Nanobody substitutions against a DUF1642 domain-containing protein

An isoleucine near the start of the target, a DUF1642 domain-containing protein, is the landmark of this site, with several side chains of the starting nanobody gathered around it. All structures and binding changes described here come from computation, and none from laboratory measurement.

Target sequence: MKNIEYEIAELELKKFFSLVDNDQMYYMPRCVVDKVWHEKLENEEEYKEFCRKYSEAYIQHKENKGEGILPWVPKYENKFGKLSPAWFTNEEGNVNTEIYDKYIKEGDIRVEWDCAPISTTD

Starting binder: QVQLVESGGGLVQAGGSLRLSCAASGITIEDAIMGWYRQAPGKERELVAGIFGSGRWTYYADSVKGRFTISRDNAKNTVYLQMNSLKPEDTAVYYCAALTLGEGSRQYWGQGTQVTVSS

Predicted structure:
């Protein structure tokens, strides 16, 4: 059964997919949004349909480890407003309220990521 | 032990307003993600609004943006949904939901309140 956290994370994944382009790196932080992404990857037909609906191309999930400031957040904020707490919620469902409050107060955040999207083009 | 009790539903003409209340006991709403869901007959439940923390984060489904406002009163441990410019398409049972965070996280539901919007 989907809970409110999962539903918000899924909506955030849709927004994220709608932003992915070749203009910058779209690092995915380690959070519940990434967990939903991994779960959708488990069913290839469902994932292809998800990409068709919410992104311009099929999005491959590639391992990309790093840390720093997420460069895509200004683009997200310009279109959608502030990031939801789902981006600050770990895979166990625990919200990092300290980092979330700092984001709300100061804007940019420093996070770790394990993954990034790759648009598939032939 | 956790209880969410919705009230404020009813019959209203299109273009009218209603205010739903969700009184919580057994949890502190400041420590939870609070939300309103709705389910129309024959349709899947959908999240229409959410609120978290000191109210700095809110969410609205596209179908209700600009018309619905979620808010809370921490002293009364109560969450509200102000519904303006109601449409027949808003007819549904509205459910309050609470997701407690951290260790032992769990989602709780109210029993729902009917909102009917006549044309």
């Amino acid at each position: 059964m989907k809970n409110i956290e999962y539903e918000i994370a899924e909506l955030e994944l849709k927004k994220f997919f709608s932003l992915v382009d070749n203009d910058q790196m779209y690092y995915m932080p380690r959070c519940v949004v990434d967990k939903v992404w991994h779960e959708k990857l488990e069913n290839e037909e469902e994932y292809k349909e998800f990409c068709r609906k919410y992104s311009e191309a099929y999005i491959q999930h590639k391992e990309n480890k790093g840390e720093g400031i997420l460069p895509w957040v200004p683009k997200y904020e310009n279109k959608f407003g502030k990031l939801s707490p789902a981006w600050f919620t770990n895979e166990e469902g625990n919200v990092n309220t300290e980092i979330y409050d700092k984001y709300i107060k100061e804007g940019d955040i420093r996070v770790e990521w394990d993954c990034a999207p790759i648009s598939t083009t032939d | 032990q956790v209880q969410l009790v919705e009230s404020g539903g009813g019959l209203v003409q299109a273009g009218g307003s209603l205010r739903l209340s969700c009184a919580a006991s057994g949890i502190t709403i400041e420590d939870a993600i609070m939300g309103w869901y709705r389910q129309a007959p024959g349709k899947e439940r959908e999240l229409v609004a959410g609120i978290f923390g000191s109210g700095r984060w809110t969410y609205y489904a596209d179908s209700v943006k600009g018309r619905f406002t979620i808010s809370r009163d921490n002293a009364k441990n109560t969450v509200y949904l102000q519904m303006n410019s109601l449409k027949p398409e808003d007819t549904a049972v509205y459910y309050c939901a609470a997701l407690t965070l951290g260790e032992g996280s769990r989602q709780y539901w109210g029993q729902g309140t009917q909102v009917t919007v006549s044309s």

Residues are numbered sequentially along each chain, without an antibody numbering scheme. The helical isoleucine, target I4, meets binder I33, Y37, L47, L99 and Q107. The binder's CDR2 lies against target I8, L11, P85 and Y100, while CDR3 reaches the loop holding target N94 and V95. Each variant is built on and compared with the reference, the best design so far.

If you tried Y59K and G102Y together in the binder, what outcome for binding would you anticipate?

Result: A predicted decline. In the reference, Y59 in CDR2 rests on target L11, and the backbone of G102 in CDR3 hydrogen-bonds to target N94. The variant has no reliable pose, and either the lost ring or the enlarged glycine could be responsible.

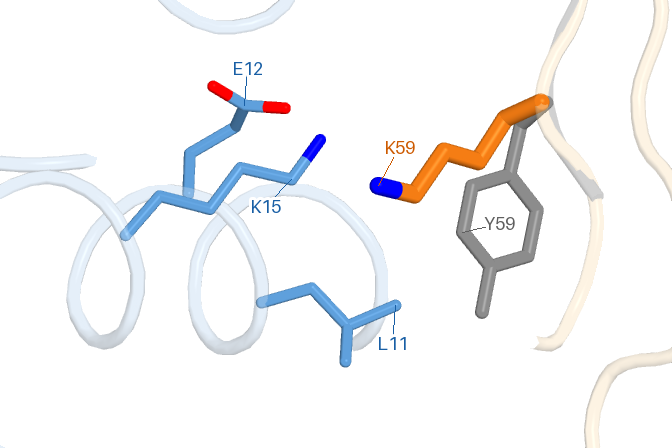
Y59K near target L11, E12 and K15, with the old side chain gray, the new one orange and target residues blue. Here and below, any dashes link polar atoms that lie close in one sampled model; a bond that most other predictions lack is treated as absent in the text.

Is L101F expected to be affinity-enhancing or affinity-reducing?

Result: Expected to be reducing. L101 in CDR3 leans on target V95. Phenylalanine keeps the hydrophobic character, yet this variant cannot be placed with confidence, and the contacts do not say why.

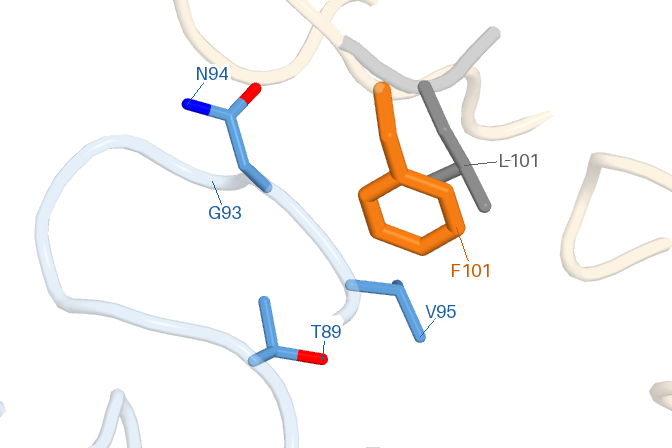
L101F beside target T89, G93, N94 and V95.

Is predicted binding lower or higher after F52Y together with L101F?

Result: Lower. F52 in CDR2 sits against target P85, V95 and Y100, a largely nonpolar patch where a hydroxyl might lack a partner. No dependable pose emerges, but L101F alone already does that, so tyrosine's effect is unknown.

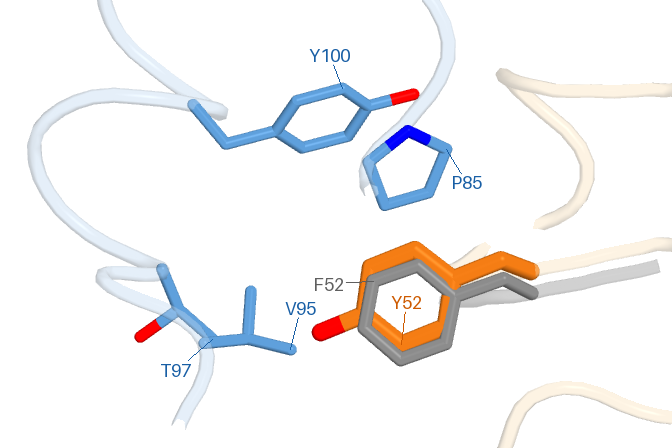
F52Y among target P85, V95, T97 and Y100.

What would you anticipate for binding if you tried E103K?

Result: A predicted decline. E103 in CDR3 only grazes target N94, yet reversing its charge leaves the binding mode uncertain. So light a contact does not explain the loss.

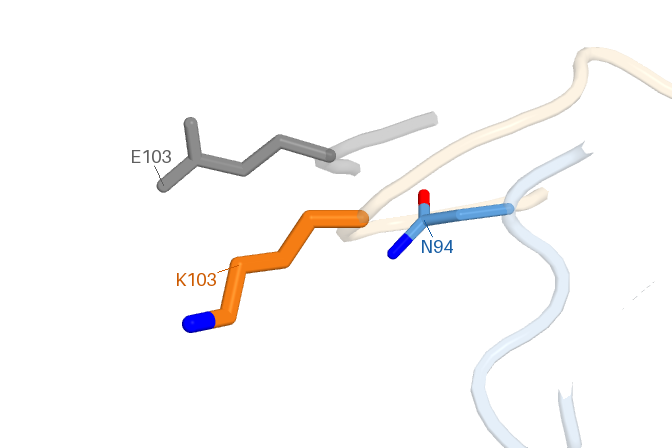
E103K near target N94.

Are M34F and G35A together expected to enhance or reduce affinity?

Result: Expected to reduce it. Both CDR1 residues just brush target I4, and the variant has no trustworthy pose. Added bulk may disturb the binder's fold beneath that contact, though the substitutions cannot be judged separately.

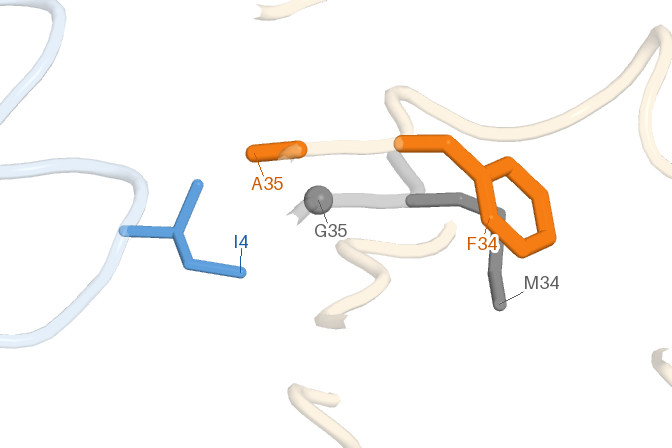
M34F and G35A near target I4.

Is modelled binding lower or higher after L99F?

Result: Lower. L99 in CDR3 fits against target I4 and E5. With phenylalanine the placement becomes unreliable, suggesting that a rigid ring suits this space less well than a branched aliphatic chain.

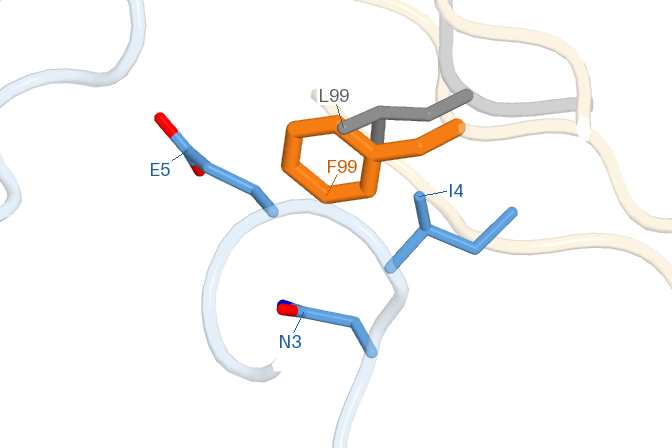
L99F beside target N3, I4 and E5.

If you tried G55L, what outcome for binding would you anticipate?

Result: A predicted improvement. G55 in CDR2 has no lasting contact, whereas leucine reaches target P85, T97 and Y100, probably covering nonpolar surface that glycine leaves open. Binder Y37 gains a hydrogen bond to target E7, while binder L47 and L99 ease away from I4. This variant becomes the reference.

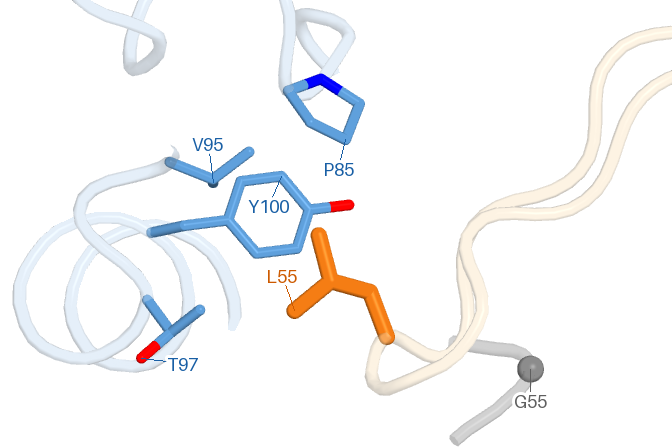
G55L with target P85, V95, T97 and Y100, the two designs superimposed.

Are S54G and A97L together expected to be affinity-enhancing or affinity-reducing?

Result: Expected to be strongly reducing. S54 in CDR2 has no consistent partner, and A97 in CDR3 scarcely meets target I4. No credible pose remains. Leucine may crowd I4, or glycine may loosen CDR2.

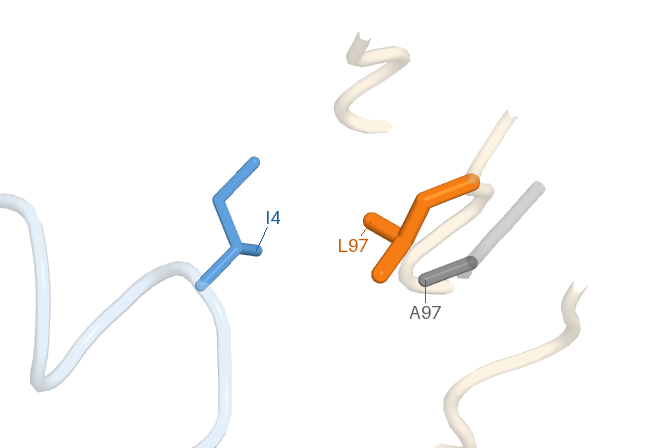
A97L near target I4.

Is predicted binding lower or higher after Q107F?

Result: Much lower. Q107 in CDR3 lies against target N3 and I4 and hydrogen-bonds to the I4 backbone. A phenyl ring cannot make that bond, and the variant finds no convincing placement.

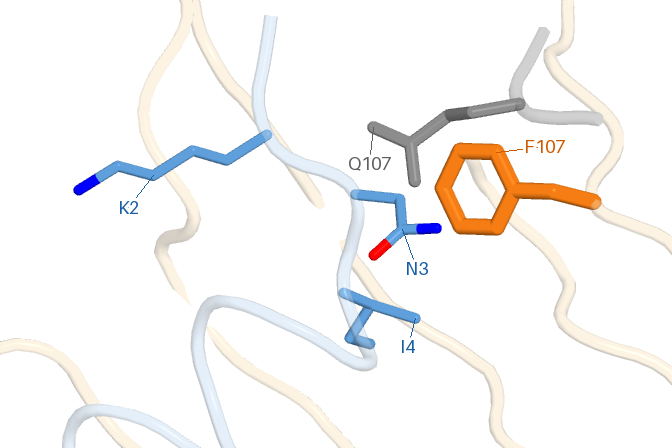
Q107F beside target K2, N3 and I4.

What outcome for binding would you anticipate from Q107L?

Result: A large predicted decline, again without a reliable pose. Leucine is closer to glutamine in size but also lacks the amide. Both variants point to the hydrogen bond with the target backbone as the likely requirement.

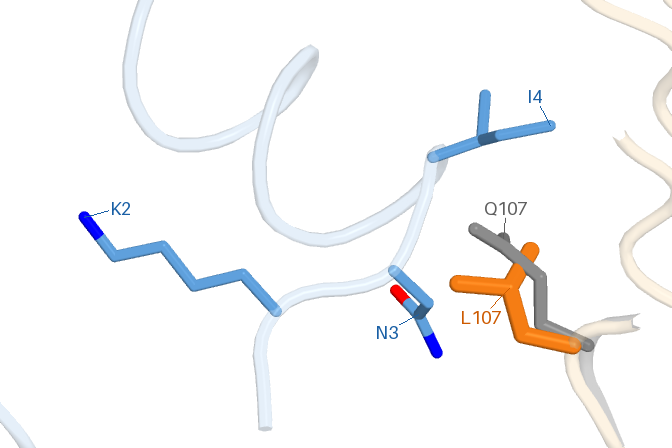
Q107L beside target K2, N3 and I4, the two designs superimposed.

Is L99W expected to enhance or reduce affinity?

Result: Expected to reduce it sharply. In the current reference, L99 contacts target N3 and E5. Tryptophan, like phenylalanine, leaves the pose in doubt, supporting the idea that this space is too tight for an aromatic ring.

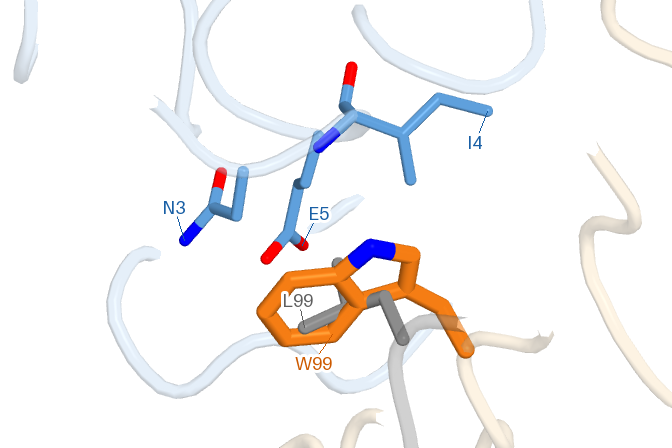
L99W beside target N3, I4 and E5.

Is computed binding lower or higher after W57V?

Result: Lower. W57 in CDR2 spans target I8, S84 and P85, bridging separate stretches of the chain. Valine is presumably too short to do so, and the variant cannot be positioned reliably.

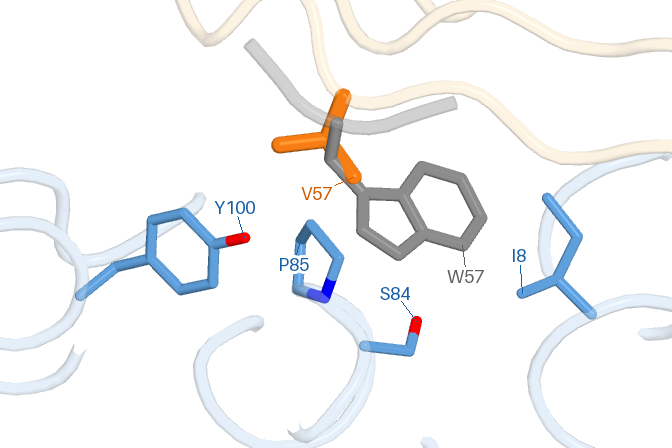
W57V with target I8, S84, P85 and Y100.

If you tried F52W together with R56D, what would you anticipate for binding?

Result: A large predicted improvement. F52 touches target P85 and V95, and the broader tryptophan adds I8, A86 and T89. R56 has no stable contact by this stage, and aspartate only skims target Y100. In CDR3, G102 and E103 gain backbone-to-backbone hydrogen bonds with target G93 and E92 respectively, although binder L55 lets go of T97. The wider packing makes W52 a plausible cause, but neither substitution is tested alone. Both enter the reference.

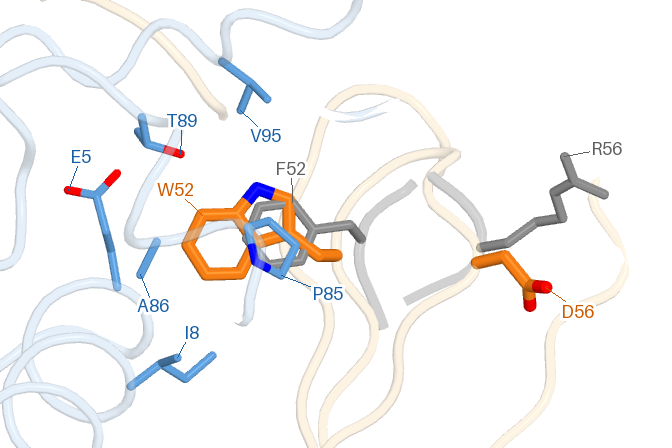
F52W and R56D with target E5, I8, P85, A86, T89 and V95.

Is L55R expected to be affinity-enhancing or affinity-reducing?

Result: Expected to be strongly reducing. Arginine trades leucine's packing on target P85 and Y100 for a salt bridge with target D101. Binder W52 loses A86 and T89, binder W57 shifts from I8 to V95 and Y100, and binder L47 picks up I8. An exposed ion pair apparently cannot repay the disturbed hydrophobic fit.

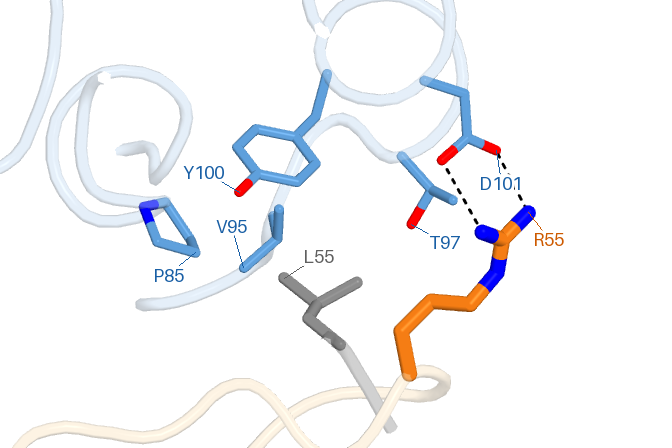
L55R with target P85, V95, T97, Y100 and D101.

Is predicted binding lower or higher after L101F in the present reference?

Result: Higher. Here L101 makes only glancing contact with target G93 and V95, while phenylalanine settles onto V95. Binder L55 regains target T97, and binder E103 now lies against target E92. The same substitution scores worse in the starting design, so the intervening CDR2 changes may have repositioned CDR3 enough to admit the ring. F101 is carried forward.

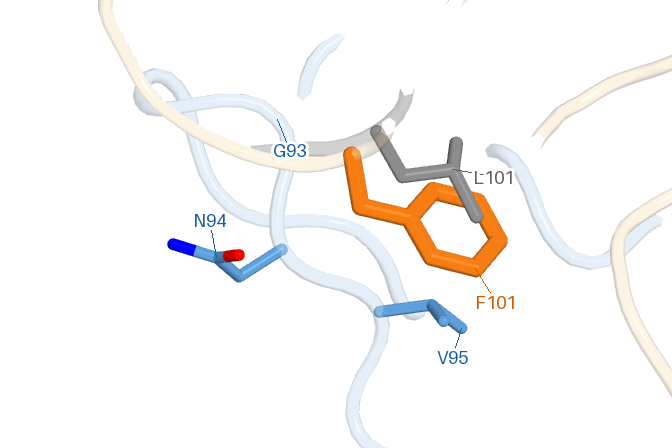
L101F beside target G93, N94 and V95.

If you tried F101D in the binder, what outcome would you anticipate?

Result: A predicted decline in binding. Aspartate gives up target V95 and merely brushes G93 and N94. Both backbone bonds from binder G102 and E103 disappear, as does packing on target E92, though binder L47 gains target E7. A hydrophobic side chain here seems to steady the loop pairing.

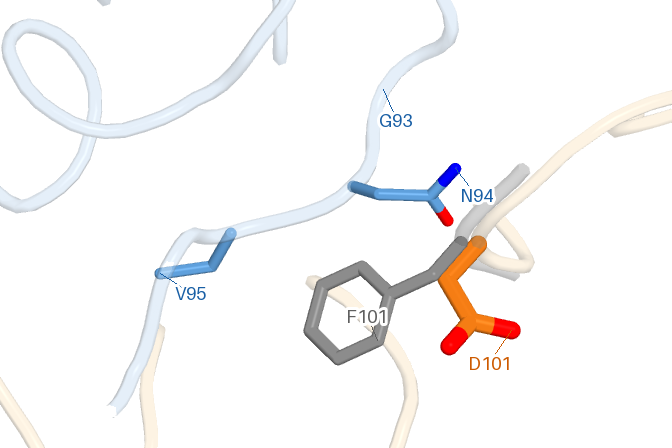
F101D beside target G93, N94 and V95.

Is G102R expected to enhance or reduce affinity?

Result: Expected to reduce it. Glycine's backbone bonds to target G93, whereas arginine finds no lasting partner. Binder F101 moves from target V95 to E5, L47 and L99 lose target I4, and L47 and L55 pick up target E7 and V95 respectively. Glycine's small size or flexibility probably lets the loops approach closely.

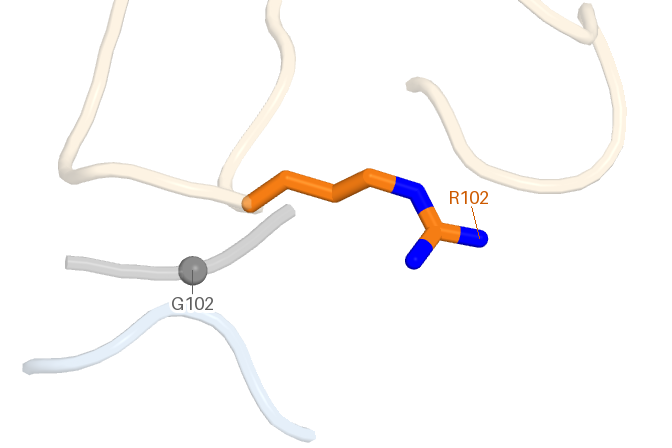
G102R with the two designs superimposed and no target residue near enough to be drawn.

The best design carries F52W, G55L, R56D and L101F. It is predicted to bind far better than the starting nanobody, with a confidently modelled interface.

Final binder: QVQLVESGGGLVQAGGSLRLSCAASGITIEDAIMGWYRQAPGKERELVAGIWGSLDWTYYADSVKGRFTISRDNAKNTVYLQMNSLKPEDTAVYYCAALTFGEGSRQYWGQGTQVTVSS

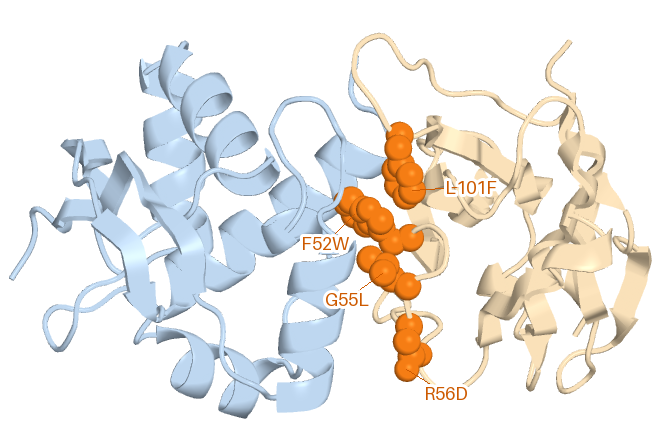
The whole final complex, with the target pale blue, the binder pale orange and side chains that differ from the start as orange spheres.

The predictions favor a close fit around target I4, supplied by binder I33, Y37, L47 and L99, with hydrogen bonds from Y37 to target E7 and from Q107 to the I4 backbone. Across target I8, P85, V95 and Y100, they favor broad hydrophobic cover: tryptophan at binder 57, leucine at 55, and tryptophan at 52, the last tested only alongside D56. Binder Y59 covers target L11. With this CDR2 in place, phenylalanine at binder 101 suits target V95, and G102 and E103 pair with the target loop through their backbones, despite the like charge of nearby target E92.

The predictions disfavor aromatic rings at binder 99, hydrophobic replacements for Q107, a short side chain at 57, arginine at 55, aspartate at 101 and bulky residues at 102. Lysine at 103 also fares poorly, and added bulk at 34, 35 or 97 is suspect, though seen only in paired substitutions.